The binder covers a patch of the DUF6993 domain-containing protein from Microbacteriaceae where strands meet loops. The strands offer leucines bordered by polar side chains, while one loop presents an isoleucine and backbone groups available for hydrogen bonding.

Target sequence: MVANGTAEQEKPFFDQVNGKLFASNGSANGRDIIDNLVASGFVKADMQVTPDKTSIGGNADSILFSVKIGDSCLLGQHGGAGYESSVQKALANGTCLIGKTRPIDW

Starting minibinder, 74 residues: SNKRELRNLVKEIEKKYNIDLDEEVIKKELGSRRKAIRVLKRLYNAKAYLTLMDINKAIQKAAAEGDEDEDDDD

Structure prediction before any mutation:
Amino acid sequence: MVANGTAEQEKPFFDQVNGKLFASNGSANGRDIIDNLVASGFVKADMQVTPDKTSIGGNADSILFSVKIGDSCLLGQHGGAGYESSVQKALANGTCLIGKTRPIDW
Amino acid sequence: SNKRELRNLVKEIEKKYNIDLDEEVIKKELGSRRKAIRVLKRLYNAKAYLTLMDINKAIQKAAAEGDEDEDDDD
Repeated sequence: MVANGTAEQEKPFFDQVNGKLFASNGSANGRDIIDNLVASGFVKADMQVTPDKTSIGGNADSILFSVKIGDSCLLGQHGGAGYESSVQKALANGTCLIGKTRPIDW
Repeated sequence: SNKRELRNLVKEIEKKYNIDLDEEVIKKELGSRRKAIRVLKRLYNAKAYLTLMDINKAIQKAAAEGDEDEDDDD
């Protein structure tokens, strides 16, 4: 982990942490993803995650998650198409995701 | 109306790809419902499969491209 790094500087570590989780648990849910990031040193209060199930009642095809670092966001996505990540600017509202999110209340 | 049209488009995308979008976040990021409709239609028509990551990136790219995207919808 790069101490006090930018989102771009942290992206390789972010990808390593997530890649290890998904290699060992390809069915990791949102809680698993968040807990793994917290255990690796990312700040839980700066995270967002989408629900495991959508509002229409089915399992989501993928989970999108984020860590905000400064004015930027580390985005990750895992699901049927595999794992992808990106660094993006924070949205105008100061958050990272355009999808509906669930509370991180554990 | 643009409000109804955006809602219908968002619902269609949500149902087809089994995702939940935050319509108000999208509208705020793009500045108007008309721009949101245009961006989402372009993305929806251009890709055989969409993910939340695809949409997140496309919305942010369109927002960064500025106000000139609202000129002349002919």

All structures and outcomes here are computed, not measured, with changes in binding reflecting how a structure prediction model scores each interface. Each variant is made from and compared with the reference, the best design so far, beginning with the starting sequence. Mutated residues always belong to the binder, and their partners to the target.

In L21M+K28G+E29I, loop residue L21 initially grazes target I98, G99 and K100. In helix 2, K28 rests against target N93, while E29 touches L91 and hydrogen-bonds to the A92 backbone. Predicted binding is reduced. I29 lies against target L91, A92 and N93 without the hydrogen bond, G28 makes no lasting contact, and M21 remains peripheral. The added nonpolar contact may not repay these losses.

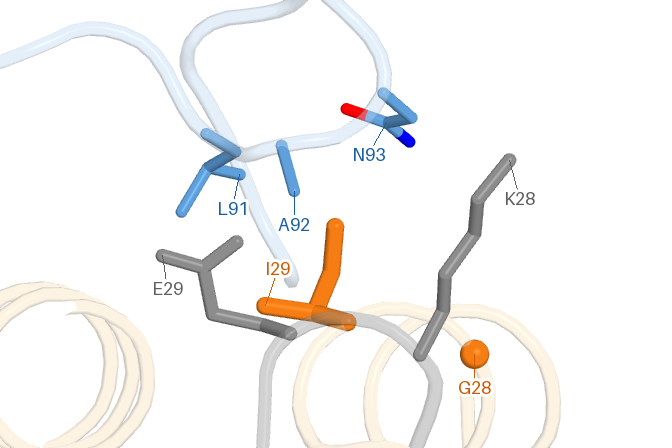
E29I and K28G beside target L91, A92 and N93, with old side chains gray, new ones orange and target residues blue. Here and below, any dashes link polar atoms that lie close in one sampled model; only those that persist from model to model count as bonds in the text.

D20T+N56M replaces two polar residues. Loop residue D20 touches target T54 and hydrogen-bonds to S55 and K100; N56, in helix 4, touches L75 and bonds to the backbone of C96 and I98. The modelled interface deteriorates sharply. T20 keeps only its K100 contacts, and M56 meets target L97 and I98 without hydrogen bonds. Losing polar anchors at both sites probably explains the fall.

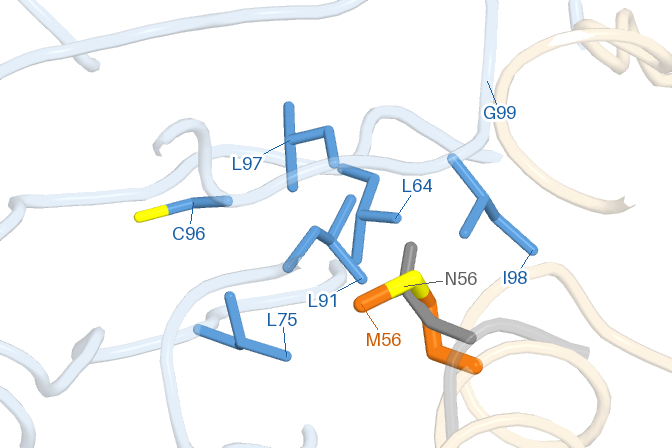
N56M near target L75, C96, L97 and I98.

E29K+N56D alters the charge of two side chains that bond to target backbone, at A92 and at C96 and I98 respectively. The variant is far inferior by the score. The model cannot place the binder reliably, so no new contacts can be read. One possible cause is that aspartate lacks the hydrogen-bond donor of asparagine.

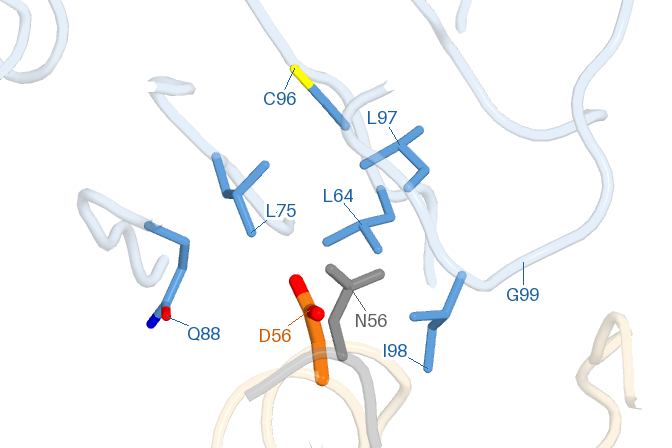
N56D with target L75, C96 and I98.

L21M+Y44R+N56Q changes the peripheral L21, a helix 3 tyrosine with no regular target contact, and the asparagine bonded to target C96 and I98. Predicted binding is improved, and this becomes the reference. Q56 keeps both bonds and also reaches target L97, while binder N18 switches from target T54 and N59 to the D61 backbone. The longer amide plausibly fits better, though its contribution is not isolated.

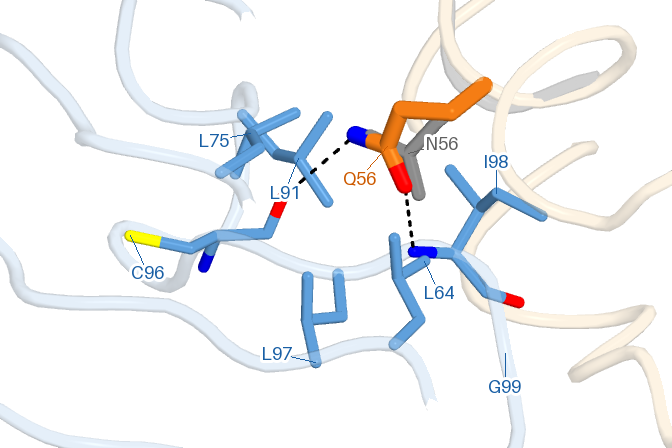
N56Q among target L75, C96, L97 and I98.

E68G removes a side chain from the acidic tail that has no stable partner on the target. Predicted binding is essentially unchanged, and the reference stays. Glycine finds no partner either, as expected outside the interface.

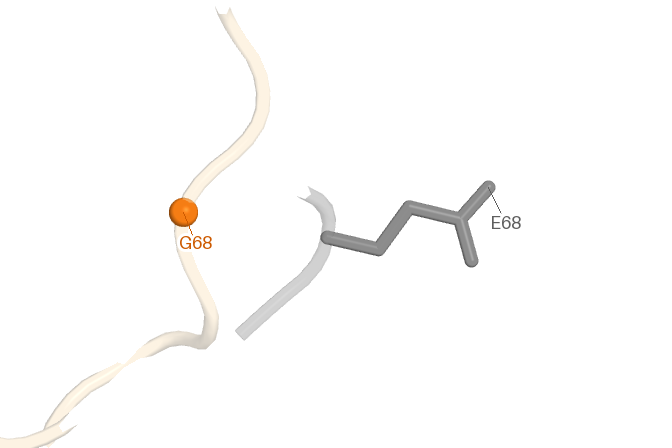
E68G, with the old binder laid onto the new pose and no target residue close enough to draw.

In D22N+I55L+Q60E, the original D22 pairs backbone to backbone with target I98 and touches K100. I55 leans on I98, and Q60 touches target Q88 and L91 while bonding to the K89 backbone. The modelled interface deteriorates. The I98 contacts survive, but N22 leaves K100, E60 loses its bond, and binder T51 leaves target Q77. Glutamate's inability to donate to a backbone carbonyl may contribute.

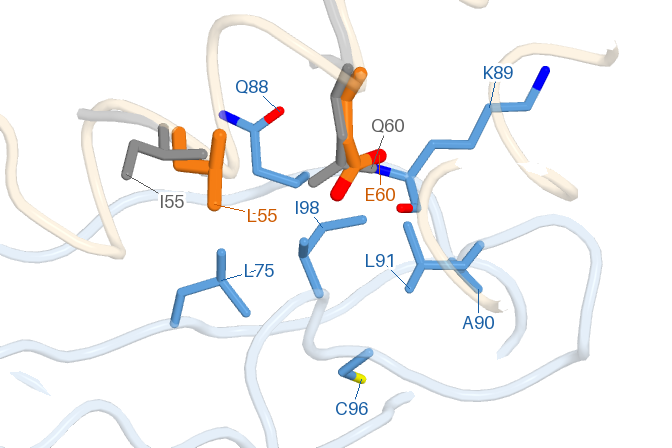
Q60E and I55L near target Q88, K89, L91 and I98.

K28H puts a ring in place of the lysine resting on target N93. The variant is about level by the score and is not kept. Histidine touches both A92 and N93, apparently to little advantage.

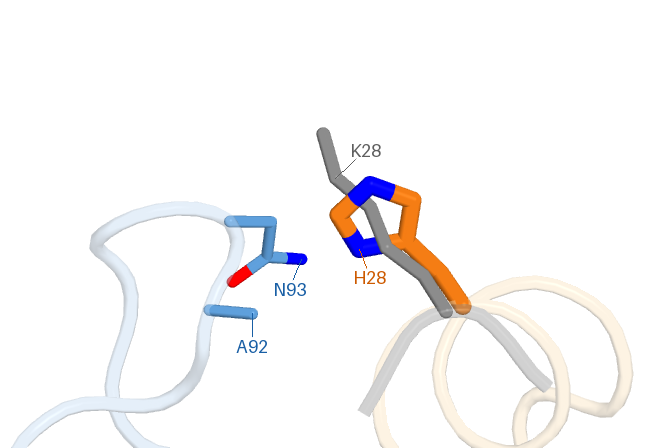
K28H beside target A92 and N93.

K28L makes the same neighbour of target N93 nonpolar. Predicted binding is about unchanged, so lysine stays. Leucine preserves the contact, suggesting that it needs no positive charge.

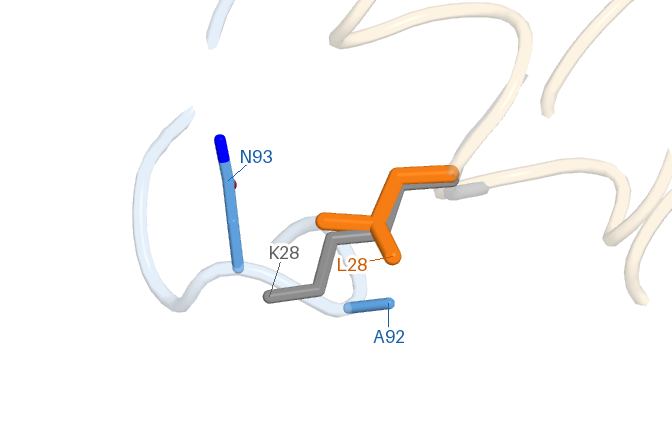
K28L beside target A92 and N93.

I59L reshapes a helix 4 side chain that scarcely reaches target I98. The modelled interface improves, and the mutation joins the reference. L59 now settles against I98, as do binder M21 and L52. Moving the branch farther from the backbone seems to let a hydrophobic cluster close around the target isoleucine.

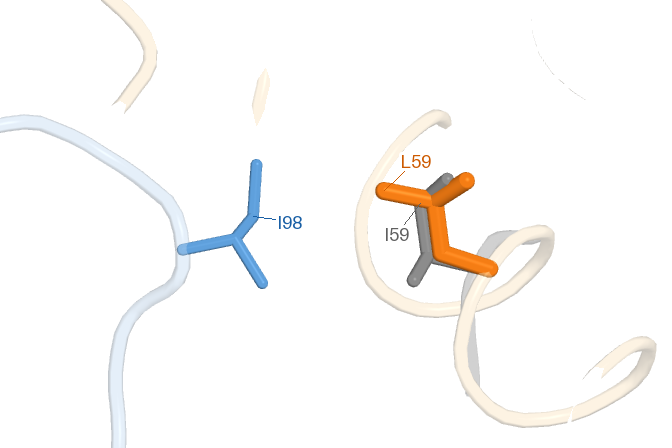
I59L next to target I98.

M21Q+L52A+L59K changes three residues in contact with target I98, of which L52 also covers L64 and G99. Predicted binding is greatly reduced. No dependable arrangement of the complex emerges. Shrinking one member of the cluster and making two polar probably dismantles it, although their shares cannot be separated.

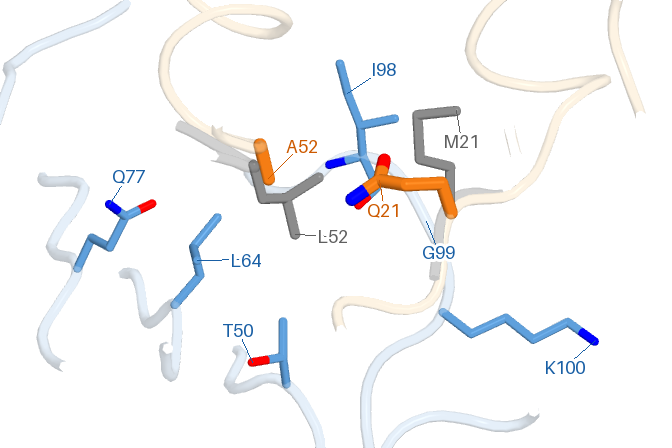
L52A and M21Q with target L64, I98, G99 and K100.

In N18Y+V25I+I26V, loop residue N18 starts out hydrogen-bonded to target D61, while V25 contacts I98 and I26 just brushes it. The variant is inferior by the score. Y18 bonds to D61 only through the backbone, I25 adds target N93, V26 stays marginal, and binder L52 loses I98. Either the altered bond or a disturbed cluster could be responsible.

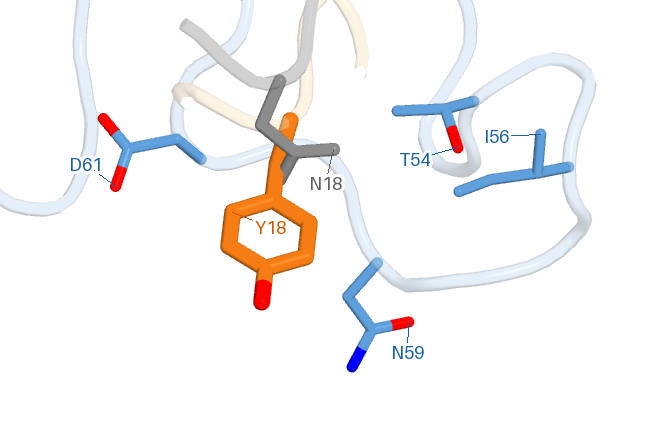
N18Y near target T54, I56, N59 and D61.

D22N+K57N+L59I affects the backbone partner of target I98, the lysine forming a salt bridge with target E84, and the leucine against I98. The modelled interface deteriorates severely. N22 keeps its backbone bond, but N57 exchanges the salt bridge for a hydrogen bond to target Q88. I59 hardly reaches I98, and binder M21 and L52 also withdraw from it. Lost charge pairing and looser packing probably add up.

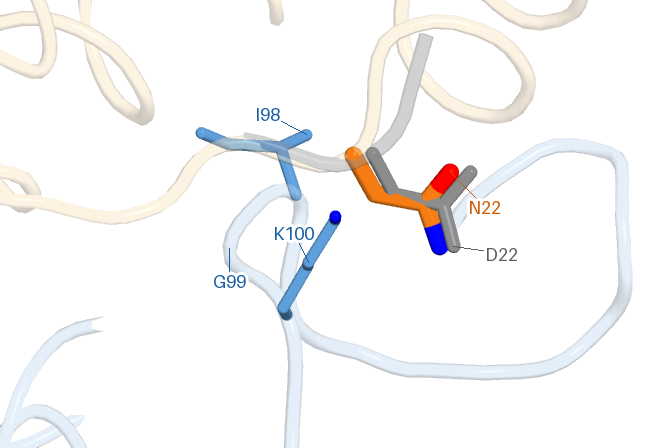
D22N alongside target I98, G99 and K100.

M21L+K27R restores leucine where methionine lies against target I98, and replaces a helix 2 lysine with no persistent target contact. The variant is superior by the score and becomes the reference. L21 only skims target I98, G99 and K100, R27 has no steady partner, and binder Q56 regains contact with target L75. These small shifts do not clearly explain the gain.

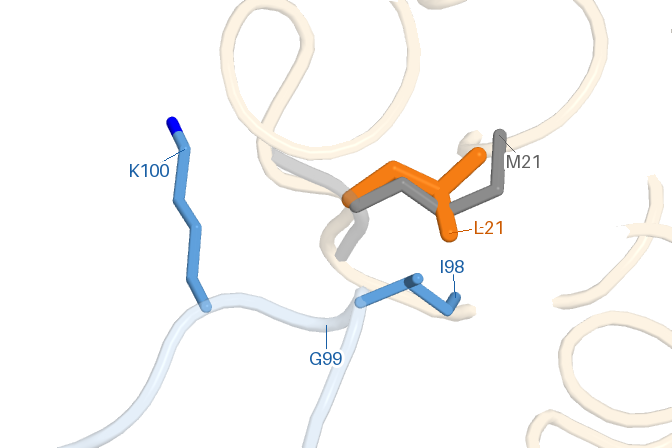
M21L near target I98, G99 and K100.

Y17W enlarges a helix 1 aromatic residue at the fringe of target D61. Predicted binding is reduced. Tryptophan is equally marginal, but neighbouring binder N18 loses its packing against D61 and gains a bond to target T54, so the effect may be indirect.

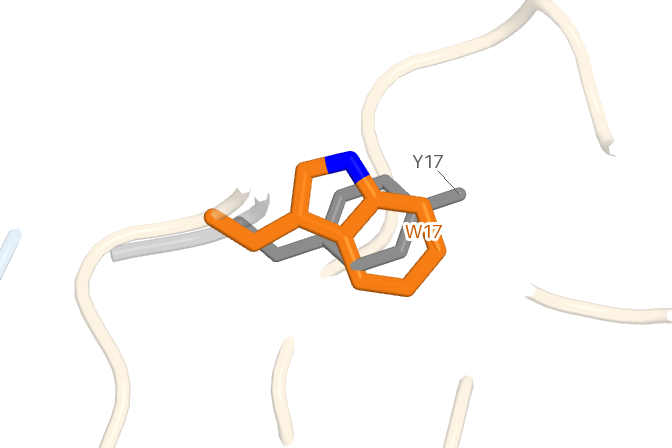
Y17W, with no target residue near enough to be drawn.

D22N alone neutralizes the loop residue whose backbone pairs with target I98. Predicted binding is practically unchanged, and aspartate is retained. The bond persists, as suits a main-chain interaction. This suggests that the accompanying mutations drove the earlier declines involving D22N.

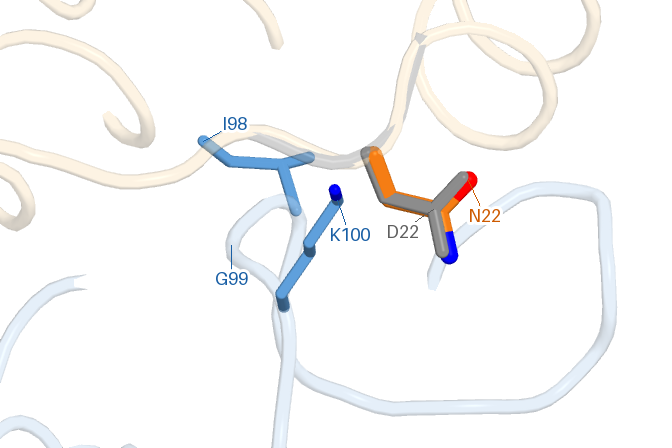
D22N with target I98, G99 and K100.

L21Y+L52V enlarges a leucine that skirts target I98 and shortens the one covering L64, I98 and G99. The variant is far inferior by the score. Y21 gains packing against I98; V52 keeps L64 and makes a backbone bond to target Q77, but loses I98 and G99. Binder T51 also parts from Q77. Valine may be too short to span this patch, though the tyrosine could share the blame.

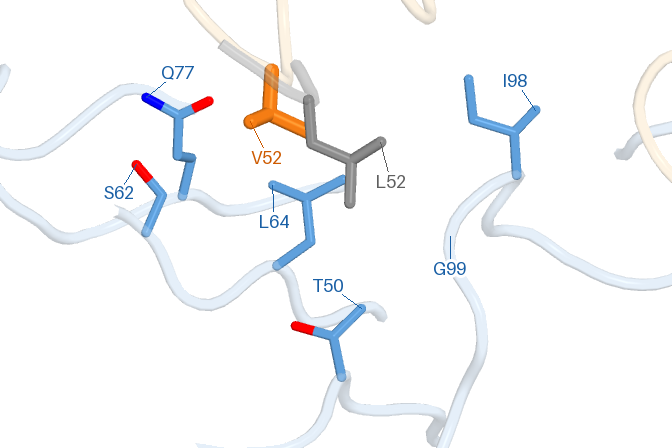
L52V among target L64, Q77, I98 and G99.

M53I+K57N changes the methionine lying across target strand residues L64, L75, G76, Q77, E84 and S85, together with the lysine paired with E84. The modelled interface deteriorates. I53 misses L64, N57 touches target Q88 instead of E84, and binder Y49 and T51 lose their bonds to target D61 and Q77. Shorter reach and the missing salt bridge are both plausible causes.

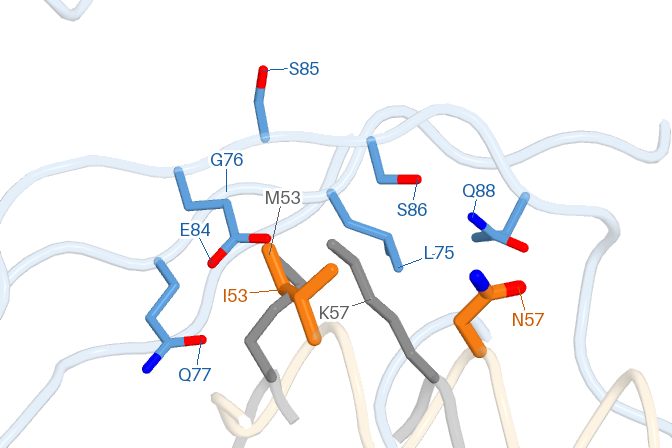
M53I and K57N over target L75, Q77, E84 and Q88.

N18G+T51A+M53I removes side chains that hydrogen-bond to target D61 and Q77, and replaces the methionine spanning the strands. Predicted binding is reduced. G18 holds D61 only by its backbone, A51 is almost out of reach of Q77, and I53 again misses target L64. Several modest losses probably accumulate.

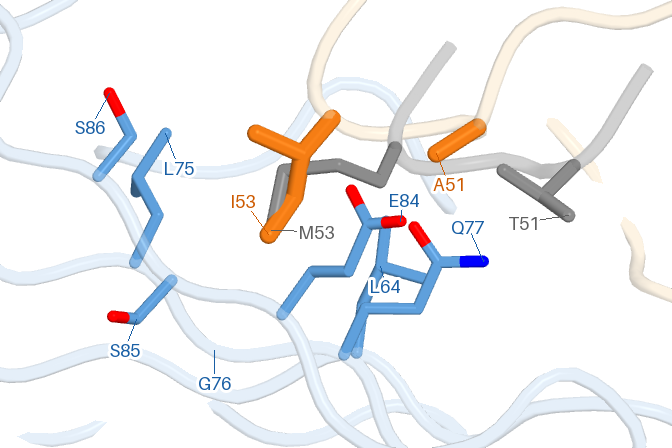
M53I and T51A near target L64, L75, Q77 and E84.

The best design is therefore the reference established by M21L+K27R. It carries K27R+Y44R+N56Q+I59L relative to the start, is far superior to it by the score, and has a confidently predicted interface.

Final sequence: SNKRELRNLVKEIEKKYNIDLDEEVIRKELGSRRKAIRVLKRLRNAKAYLTLMDIQKALQKAAAEGDEDEDDDD

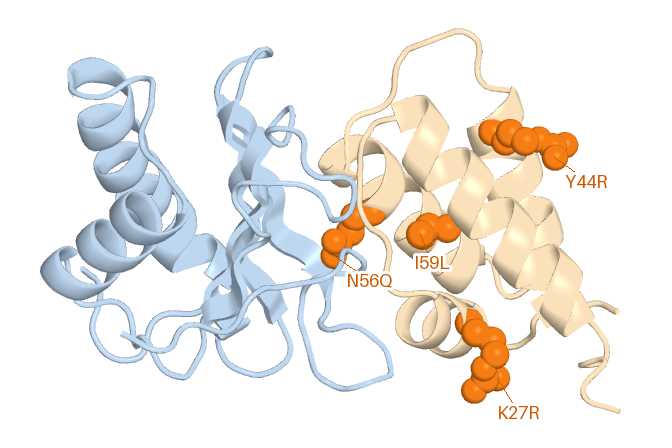
The final complex, with the target pale blue, the binder pale orange and side chains that differ from the start as orange spheres.

The predictions favor a binder that surrounds target I98 with nonpolar side chains and satisfies the nearby backbone. Helix 4 does most of this work, with leucines at 52 and 59 around I98, a flexible methionine at 53 across the strands, and glutamines at 56 and 60 bonding to loop backbone. Around this core, the favored polar pairs are binder K57 with target E84, T51 with target Q77, D20 with target S55, E29 with target A92, and N18 with target D61.

Binder positions 22, 28 and 68 tolerate the single mutations tried. The predictions argue against tryptophan at 17 and, on evidence from combined mutations, against removing the amide at 56 or 60, shortening 52 or 53, putting charge into the hydrophobic cluster, or giving up the salt bridge at 57.